# Fitting a helical minibinder to a DUF1289 domain-containing protein

The surface covered on this target, a DUF1289 domain-containing protein, combined cysteine-rich loops, a few charged side chains and a largely hydrophobic stretch of helix. A 91-residue minibinder lay across it, mainly using its second helix.

Target sequence: MIDAARHVQGEWPKVQALAADERVPSPCNDVCRIDLASGFCEGCLRTIDEVVGWGASSDEQKREVWEQLKLRADAIAGGRPHPSPLPEGEGGQP

Starting binder: SLLLMKRLKKDFKEFAASGDPEDAQDFVAGVLMMLQADPNVDEKFVDKREKKFKKALKEGRKKGFSHKELVERFSPIMDEILEYLAENPNN

Co-folded model of the target and the binder:
């Protein structure tokens, strides 16, 4: 999972630099393996639903996914407990 | 496994209809991740399908496969997966 976090962190500045009308790149890096404990891809930190839905997603939805990936990556790379998937009113989960 | 079979058929139909070869990698990733997440699917079976998918993706990048060529290369692999799931309905 640390390698996936570093991949996301390394790509994040490129995603932030995209113009509003530029295509949002897929986070996939050919790992194609799920960590069952977290539910995240071991290569890109996406869930199955985020991976499967990527092709049909709008650019805005794709950017929202990247924002979540950045949060996941920072939690993993920082050695902090990752954000709990608690209810929105208590932990900011949607 | 009937739900997984339906989901995989739907996802492949959507990939085939997309016309975009750049969707191939995410399609393959989704298939493999869904198989790995199913506790009734044998890991050795998934590993063999992964090798076939990744070979097709690598060749497609090297030779510039069209979306149609990718669909044609993925179709027999998808058939193997669906046949496996039909023969192992205890999911």
């Amino acid at each position: 999972m640390i390698d996936a976090a570093r991949h996301v962190q390394g790509e994040w500045p490129k995603v932030q630099a995209l113009a509003a009308d530029e295509r949002v790149p897929s986070p996939c890096n050919d790992v194609c393996r799920i960590d069952l404990a977290s539910g995240f891809c071991e290569g890109c930190l996406r869930t199955i639903d985020e991976v499967v839905g990527w092709g049909a997603s709008s650019d805005e939805q794709k950017r929202e996914v990247w924002e979540q990936l950045k949060l996941r990556a920072d939690a993993i790379a920082g050695g902090r407990p990752h954000p709990s998937p608690l209810p929105e009113g208590e932990g900011g989960q949607p | 496994s009937l739900l997984l079979m339906k989901r995989l058929k739907k996802d492949f139909k959507e990939f085939a209809a997309s016309g975009d070869p750049e969707d191939a990698q995410d399609f393959v990733a989704g298939v493999l991740m869904m198989l790995q997440a199913d506790p009734n699917v044998d890991e050795k079976f998934v590993d063999k399908r992964e090798k076939k998918f990744k070979k097709a993706l690598k060749e497609g990048r090297k030779k510039g496969f069209s979306h149609k060529e990718l669909v044609e290369r993925f179709s027999p692999i998808m058939d193997e997966i669906l046949e496996y799931l039909a023969e192992n309905p205890n999911n």

Nothing here was measured: all structures and binding effects were computational predictions.

At the outset, binder D20 and E22 formed salt bridges with target R23, and binder D26 engaged target S26 and R46. Binder A29 and L32 rested against target C32, while binder M33 sat among target I34, C41, I48 and V51. Each step below modified the best design so far, called the baseline, and was compared with it.

## The second helix and the target loops

Step 1 introduced A29W and G30F, and the predicted outcome was a large loss of affinity. In the middle of the binder's second helix, A29 had touched target C32, and G30 had grazed target V51 and V52. The variant could not be placed reliably on the target. Two aromatic rings probably demanded more room than existed, though their effects were not separated. The starting design remained the baseline.

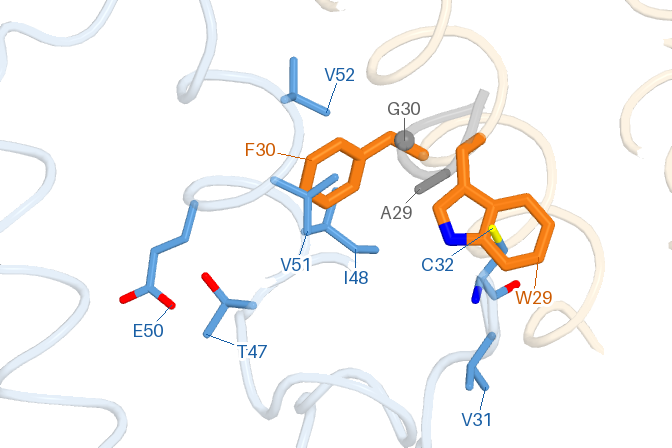
A29W and G30F overlaid on the earlier pose near target C32, V51 and V52, with old side chains gray, new ones orange and target residues blue. In every panel, a dashed line is a polar contact in that particular model; the description keeps to bonds found in a majority of the models.

After E22Y and A37S in step 2, modelled binding deteriorated. These sites lay at opposite ends of the second helix. Tyrosine leaned on target S26 but gave up the salt bridge to target R23, while serine, like alanine, only skimmed target I34, L36 and I48. Contacts also shifted elsewhere: binder F15 and F27 reached the target helix, but binder Q36 lost its hydrogen bond to the backbone of target C32. The lost polar interactions may have outweighed the new packing, and neither substitution was kept.

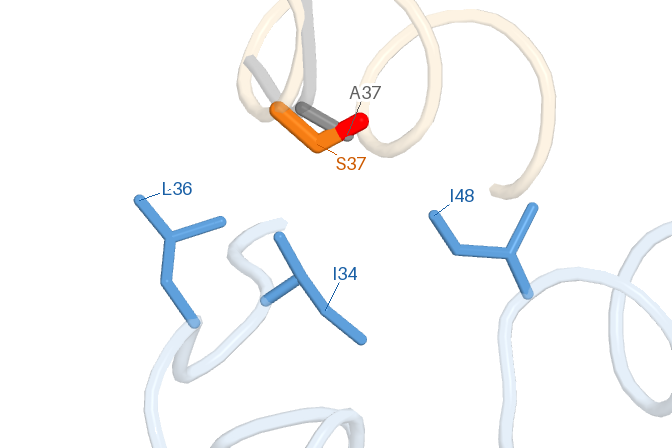
A37S beside target I34, L36 and I48.

Under Q25E and G30E in step 3, the interface was predicted to become far weaker. Binder Q25 had touched target C28 and hydrogen-bonded to target D30, and the variant had no dependable pose to compare. Judging from the old geometry, one glutamate would have faced a like charge, and the other would have crowded target V51 and V52. The pair was dropped.

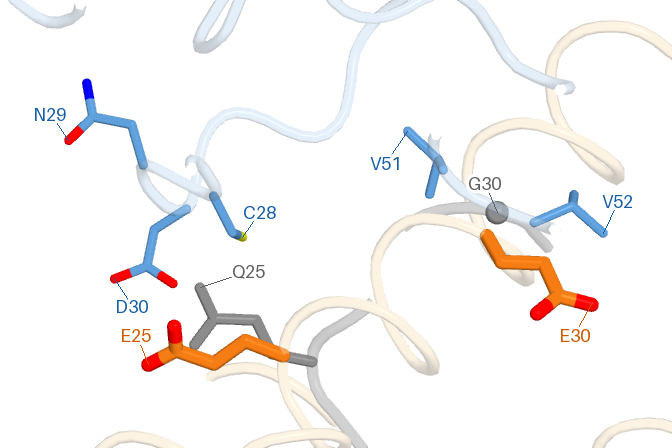
Q25E and G30E with target C28, D30, V51 and V52.

Taken alone, the E22D variant of step 4 was expected to bind about as tightly as the baseline. Aspartate preserved the salt bridge with target R23 despite being one carbon shorter, suggesting some latitude in the acid's reach. The baseline kept E22.

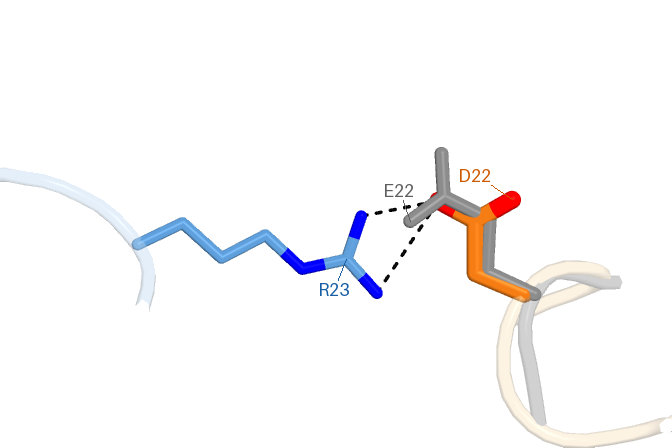
E22D next to target R23.

With Q25R and L32V in step 5, the binder likely ranked above the baseline in computed affinity. Arginine still lay against target C28, added a hydrogen bond to its backbone, and formed a salt bridge with target D30 where glutamine had offered a neutral hydrogen bond. The smaller valine maintained contact with target C32, although binder A29 eased away from it. A long, positive side chain facing an acidic loop was a plausible source of the gain, but it was not tested alone. Both substitutions were carried forward.

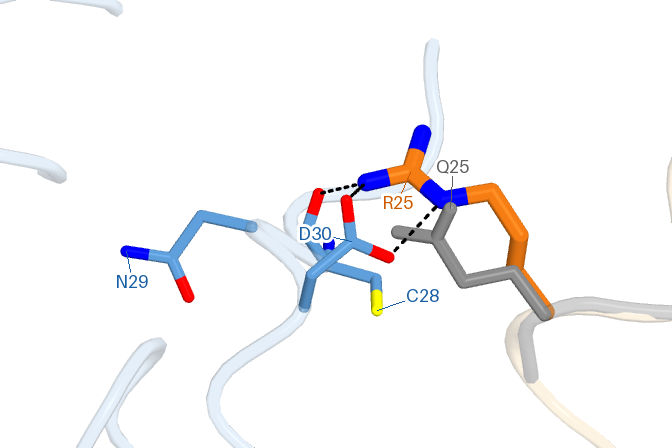
Q25R beside target C28, N29 and D30.

## Opposite the target helix

Step 6 made the single substitution R7N, for a predicted gain of affinity. In the binder's first helix, R7 had formed a salt bridge with target D49, whereas asparagine made no lasting contact with the target. The contacts did not explain the gain, although exposed salt bridges often contribute little because water competes for both partners. N7 joined the baseline.

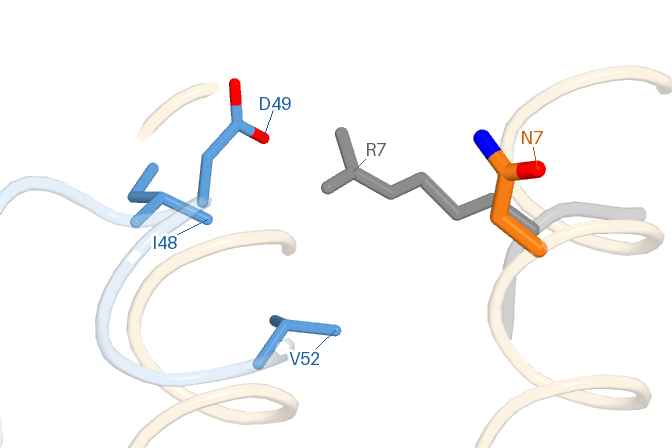
R7N near target I48, D49 and V52.

After G30Q in step 7, predicted binding deteriorated sharply, and no trustworthy pose emerged. Binder G30 had lain just against target V51 and V52, where having no side chain probably allowed the helices to approach closely. This single substitution also suggested that replacing the glycine could have been enough to cause the losses in steps 1 and 3. Glycine stayed.

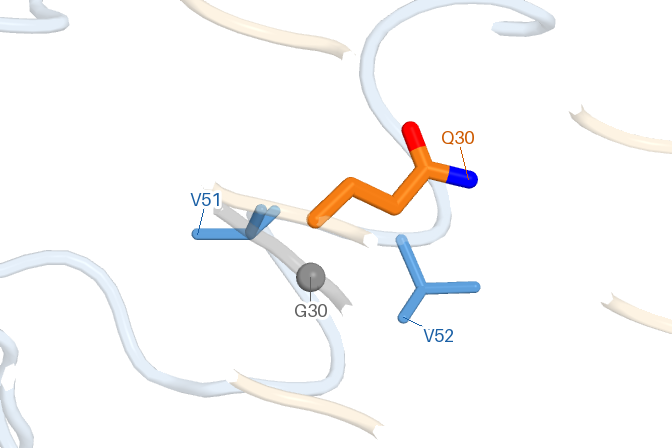
G30Q facing target V51 and V52.

Under D11F and A29L in step 8, the modelled interface became stronger. In the first helix, binder D11 had hardly reached target V52, and phenylalanine now settled against it. Leucine turned alanine's marginal contacts into packing against target C32, C41 and V51. Binder Q36 and E50 also picked up contacts, while binder M33 lost touch with target V51. Both substitutions put nonpolar bulk against nonpolar surface, so either or both could have helped, and both entered the baseline.

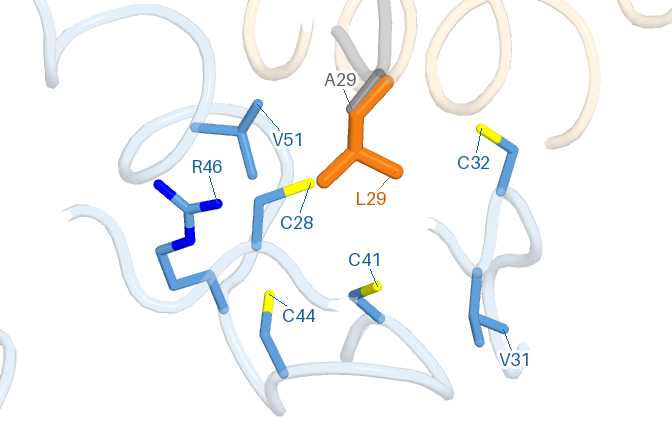
A29L among target C28, C32, C41 and V51.

The variant of step 9, carrying D23L and R25Q, was predicted to bind roughly as tightly as the baseline. Early in the second helix, leucine made contact with target G55, which aspartate had only brushed. Glutamine retained contact with target C28 and hydrogen-bonded to target D30, but surrendered arginine's salt bridge and backbone hydrogen bond. A gain and a loss may have cancelled, or both may have been small. Neither substitution was adopted.

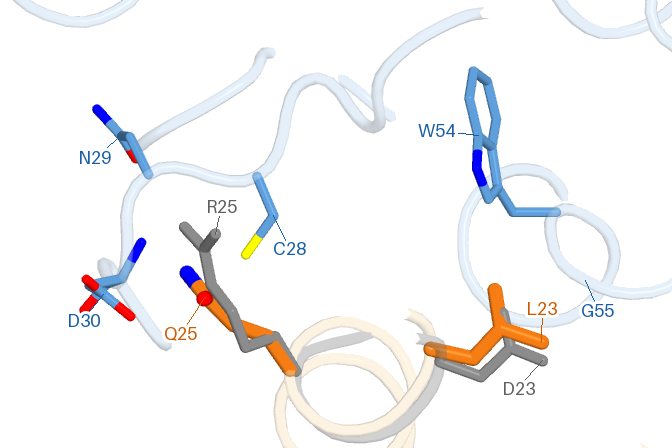
R25Q and D23L with target C28, D30, W54 and G55.

## The polar contacts around the rim

With E22R and Q36N in step 10, the binder likely fell far below the baseline in predicted affinity. Arginine placed a positive charge beside target R23. Toward the other end of the second helix, binder Q36 had hydrogen-bonded to the backbone of target C32 and I34, and the shorter asparagine scarcely reached them. Repulsion and lost hydrogen bonds were both reasonable explanations, and the pair was discarded.

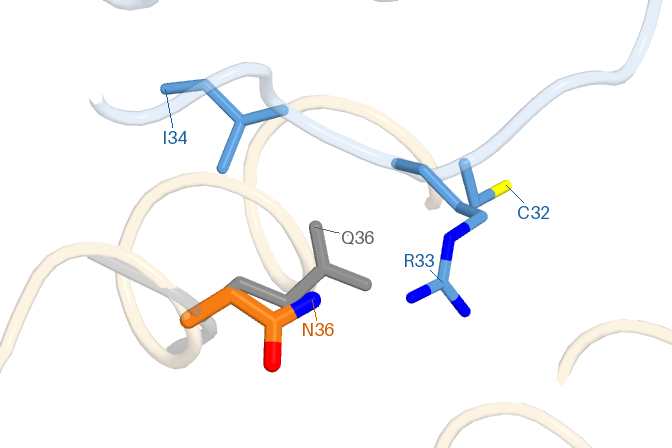
Q36N beside target C32, R33 and I34.

Step 11 tested K54N, and the prediction was a loss of affinity. From the binder's third helix, K54 had stretched across target C32 and donated a hydrogen bond to the backbone of target D30. Asparagine maintained neither interaction, presumably because it was too short, and binder E22 also lost contact with target R23. Lysine was retained.

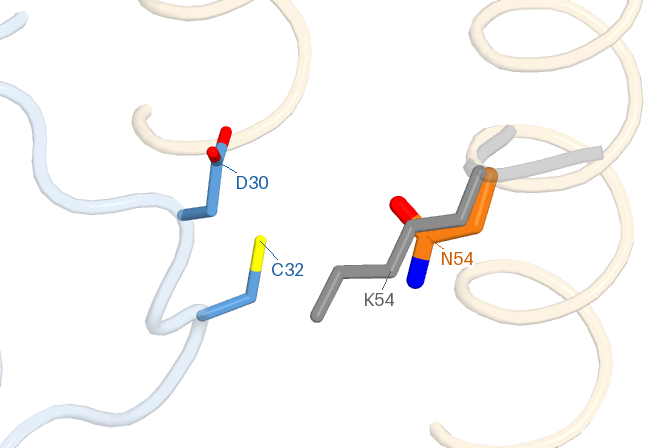
K54N near target D30 and C32.

After K54W in step 12, computed binding deteriorated greatly. Tryptophan did lie against target D30 and C32, but the backbone hydrogen bond disappeared, as did the contact between binder E22 and target R23. Together with step 11, this suggested that the site favored a long, flexible hydrogen-bond donor, and that covering the same residues with a rigid ring was no replacement. The baseline was unchanged.

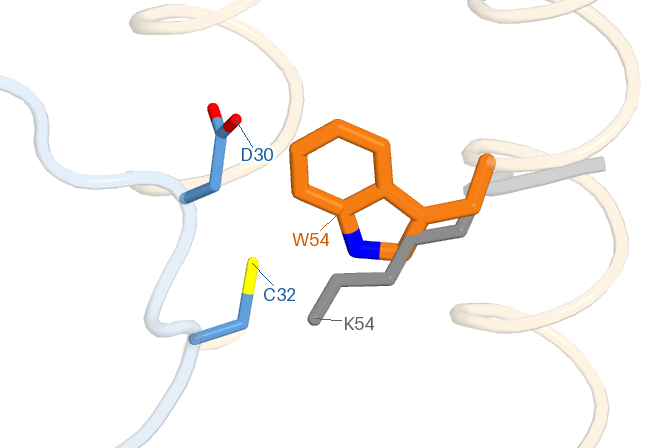
K54W near target D30 and C32.

Under D20K and R25F in step 13, the interface was expected to weaken. In the binder loop before the second helix, lysine exchanged the salt bridge with target R23 for a hydrogen bond to the backbone of target G55. Phenylalanine covered target C28 and D30 without arginine's charge or hydrogen bonding. Each substitution removed a complementary charge pair, which probably cost more than the new contacts returned. Neither was kept.

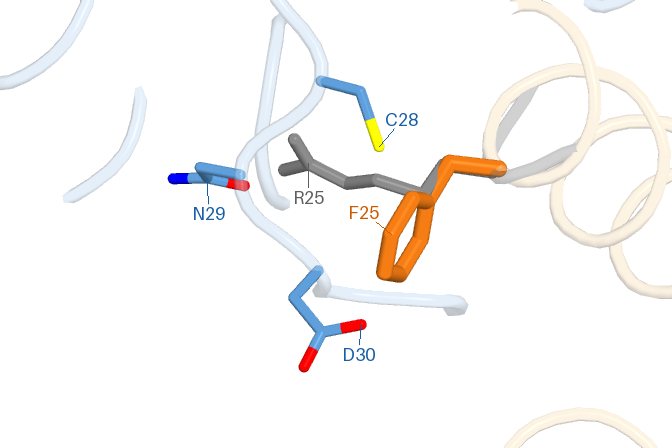
R25F beside target C28, N29 and D30.

## The hydrophobic center

The L29M and V32D variant of step 14 was predicted to bind much less tightly than the baseline. Methionine kept leucine's partners and added target C28, while aspartate still touched target C32. Binder E22 and E50 lost their packing contacts, although binder M33 regained target V51. One likely cost was stripping water from a carboxylate where valine had sat, but the more flexible methionine could also have contributed. Both were rejected.

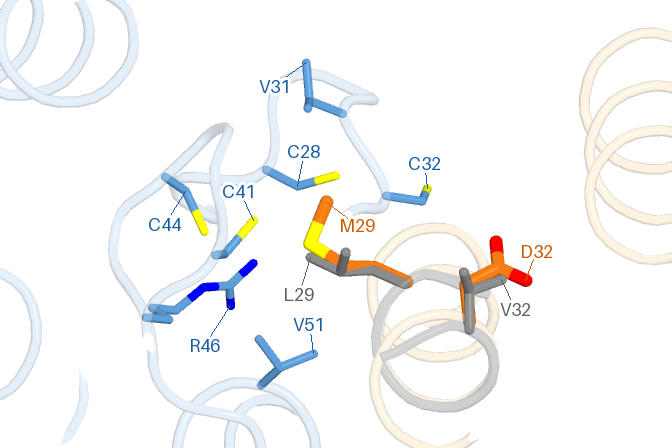
L29M and V32D with target C28, C32, C41 and V51.

With L29H and Q36K in step 15, the binder likely ranked far below the baseline in modelled binding. Histidine reached target C28 but lost target C41, bringing a polar ring into a mostly nonpolar site. Lysine kept the hydrogen bond to the backbone of target C32 but lost both bonding and packing with target I34. Glutamine's amide can donate and accept hydrogen bonds, whereas lysine's charged tip only donates, which may have mattered here. The baseline kept L29 and Q36.

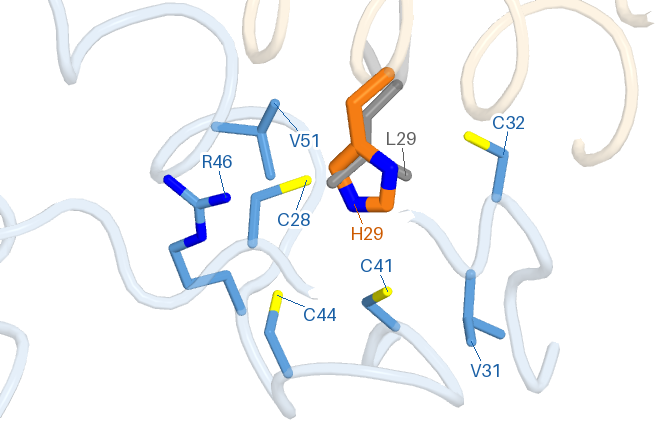
L29H among target C28, C32, C41 and V51.

Step 16 combined L29F and A37F, with a large predicted loss of affinity. Binder F29 lay along target C28, D30, V31 and C32, abandoning leucine's contacts with target C41 and V51. Binder F37 reached target L36 and I48, while binder Q36 stopped packing against target I34. The ring at binder position 29 may have been unable to fit where leucine did, though the other ring could not be cleared of blame. Neither went forward.

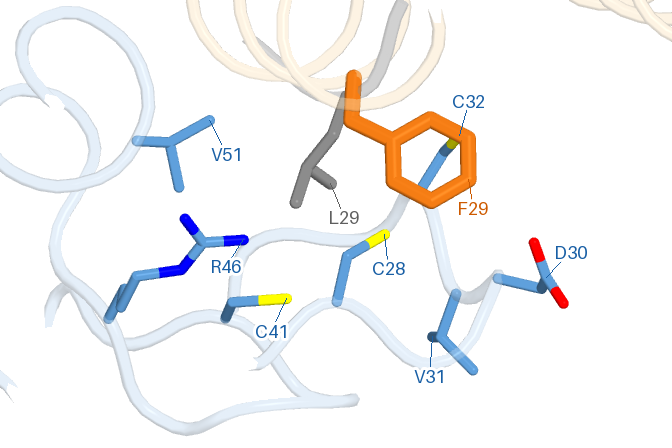
L29F with target C28, D30, V31, C32, C41 and V51.

## The edge of the interface and beyond

After A37V in step 17, predicted binding remained comparable. Valine made fuller contact with target I34, L36 and I48, which alanine had only skimmed. This edge of the site apparently had room for a modest hydrophobic side chain without rewarding it, so A37 stayed.

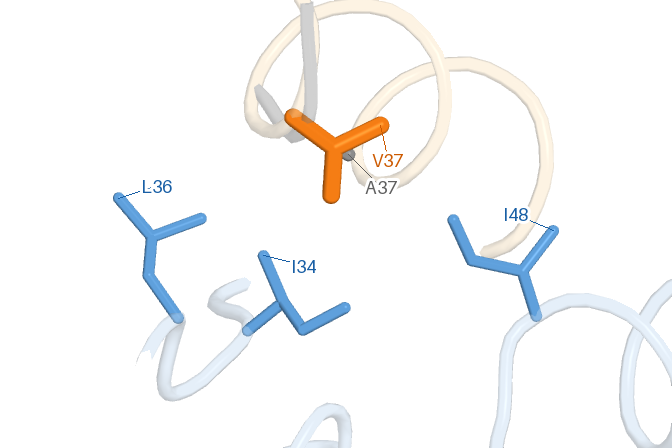
A37V beside target I34, L36 and I48.

Under R61K and E83K in step 18, the computed interface became neither stronger nor weaker. These positions, in the binder's third and fourth helices, had no persistent target contact before or after, which probably explained why even a charge reversal made little difference. The baseline stood.

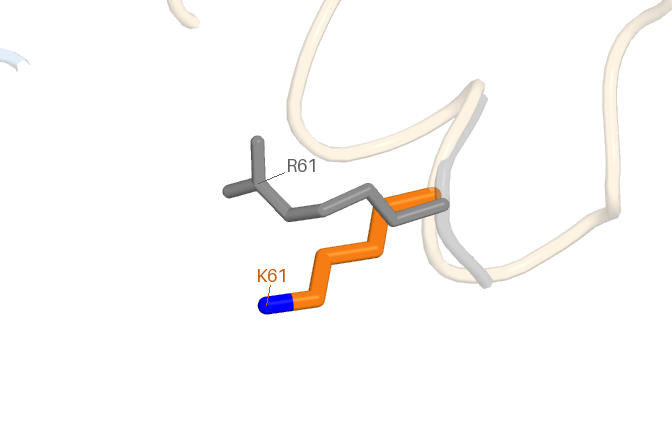
R61K on the binder, with no target residue close enough to be drawn.

## The interface as a whole

The best design was the one reached in step 8. It carried R7N, D11F, Q25R, A29L and L32V, had a confidently modelled interface, and ranked far above the start in predicted binding.

Final binder: SLLLMKNLKKFFKEFAASGDPEDARDFVLGVVMMLQADPNVDEKFVDKREKKFKKALKEGRKKGFSHKELVERFSPIMDEILEYLAENPNN

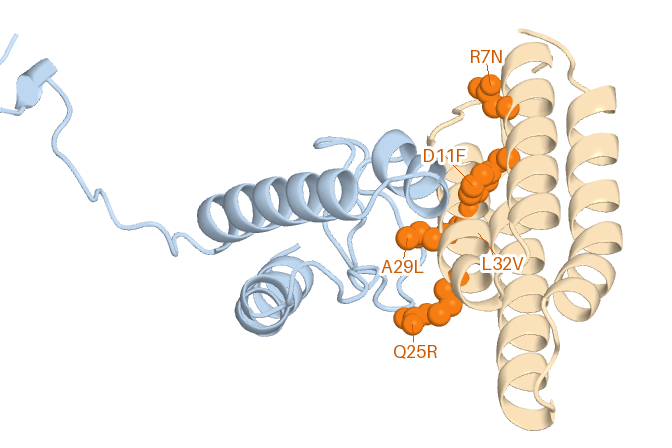
The whole final complex, with the target pale blue, the binder pale orange and side chains that differ from the start as orange spheres.

For this target, the predictions favored a closely fitted nonpolar center: binder L29 against target C32, C41 and V51, binder V32 beside target C32, and binder F11 over target V52. Each arrived in a paired substitution, so their individual contributions remained uncertain. Glycine was preferred at binder position 30, where every variant with a side chain lost its reliable pose. Binder M33 and D26 supplied hydrophobic and polar contacts respectively, but were never varied.

Around that center, the predictions favored complementary charges and side chains long enough to hydrogen-bond to the target's loop backbone. That meant acids at binder positions 20 and 22 near target R23, arginine at binder position 25 facing target D30, glutamine at binder position 36, and lysine at binder position 54. They argued against variants with rings at binder position 29, an acid at 32, like charges facing each other, or extra packing bought at the price of a backbone hydrogen bond.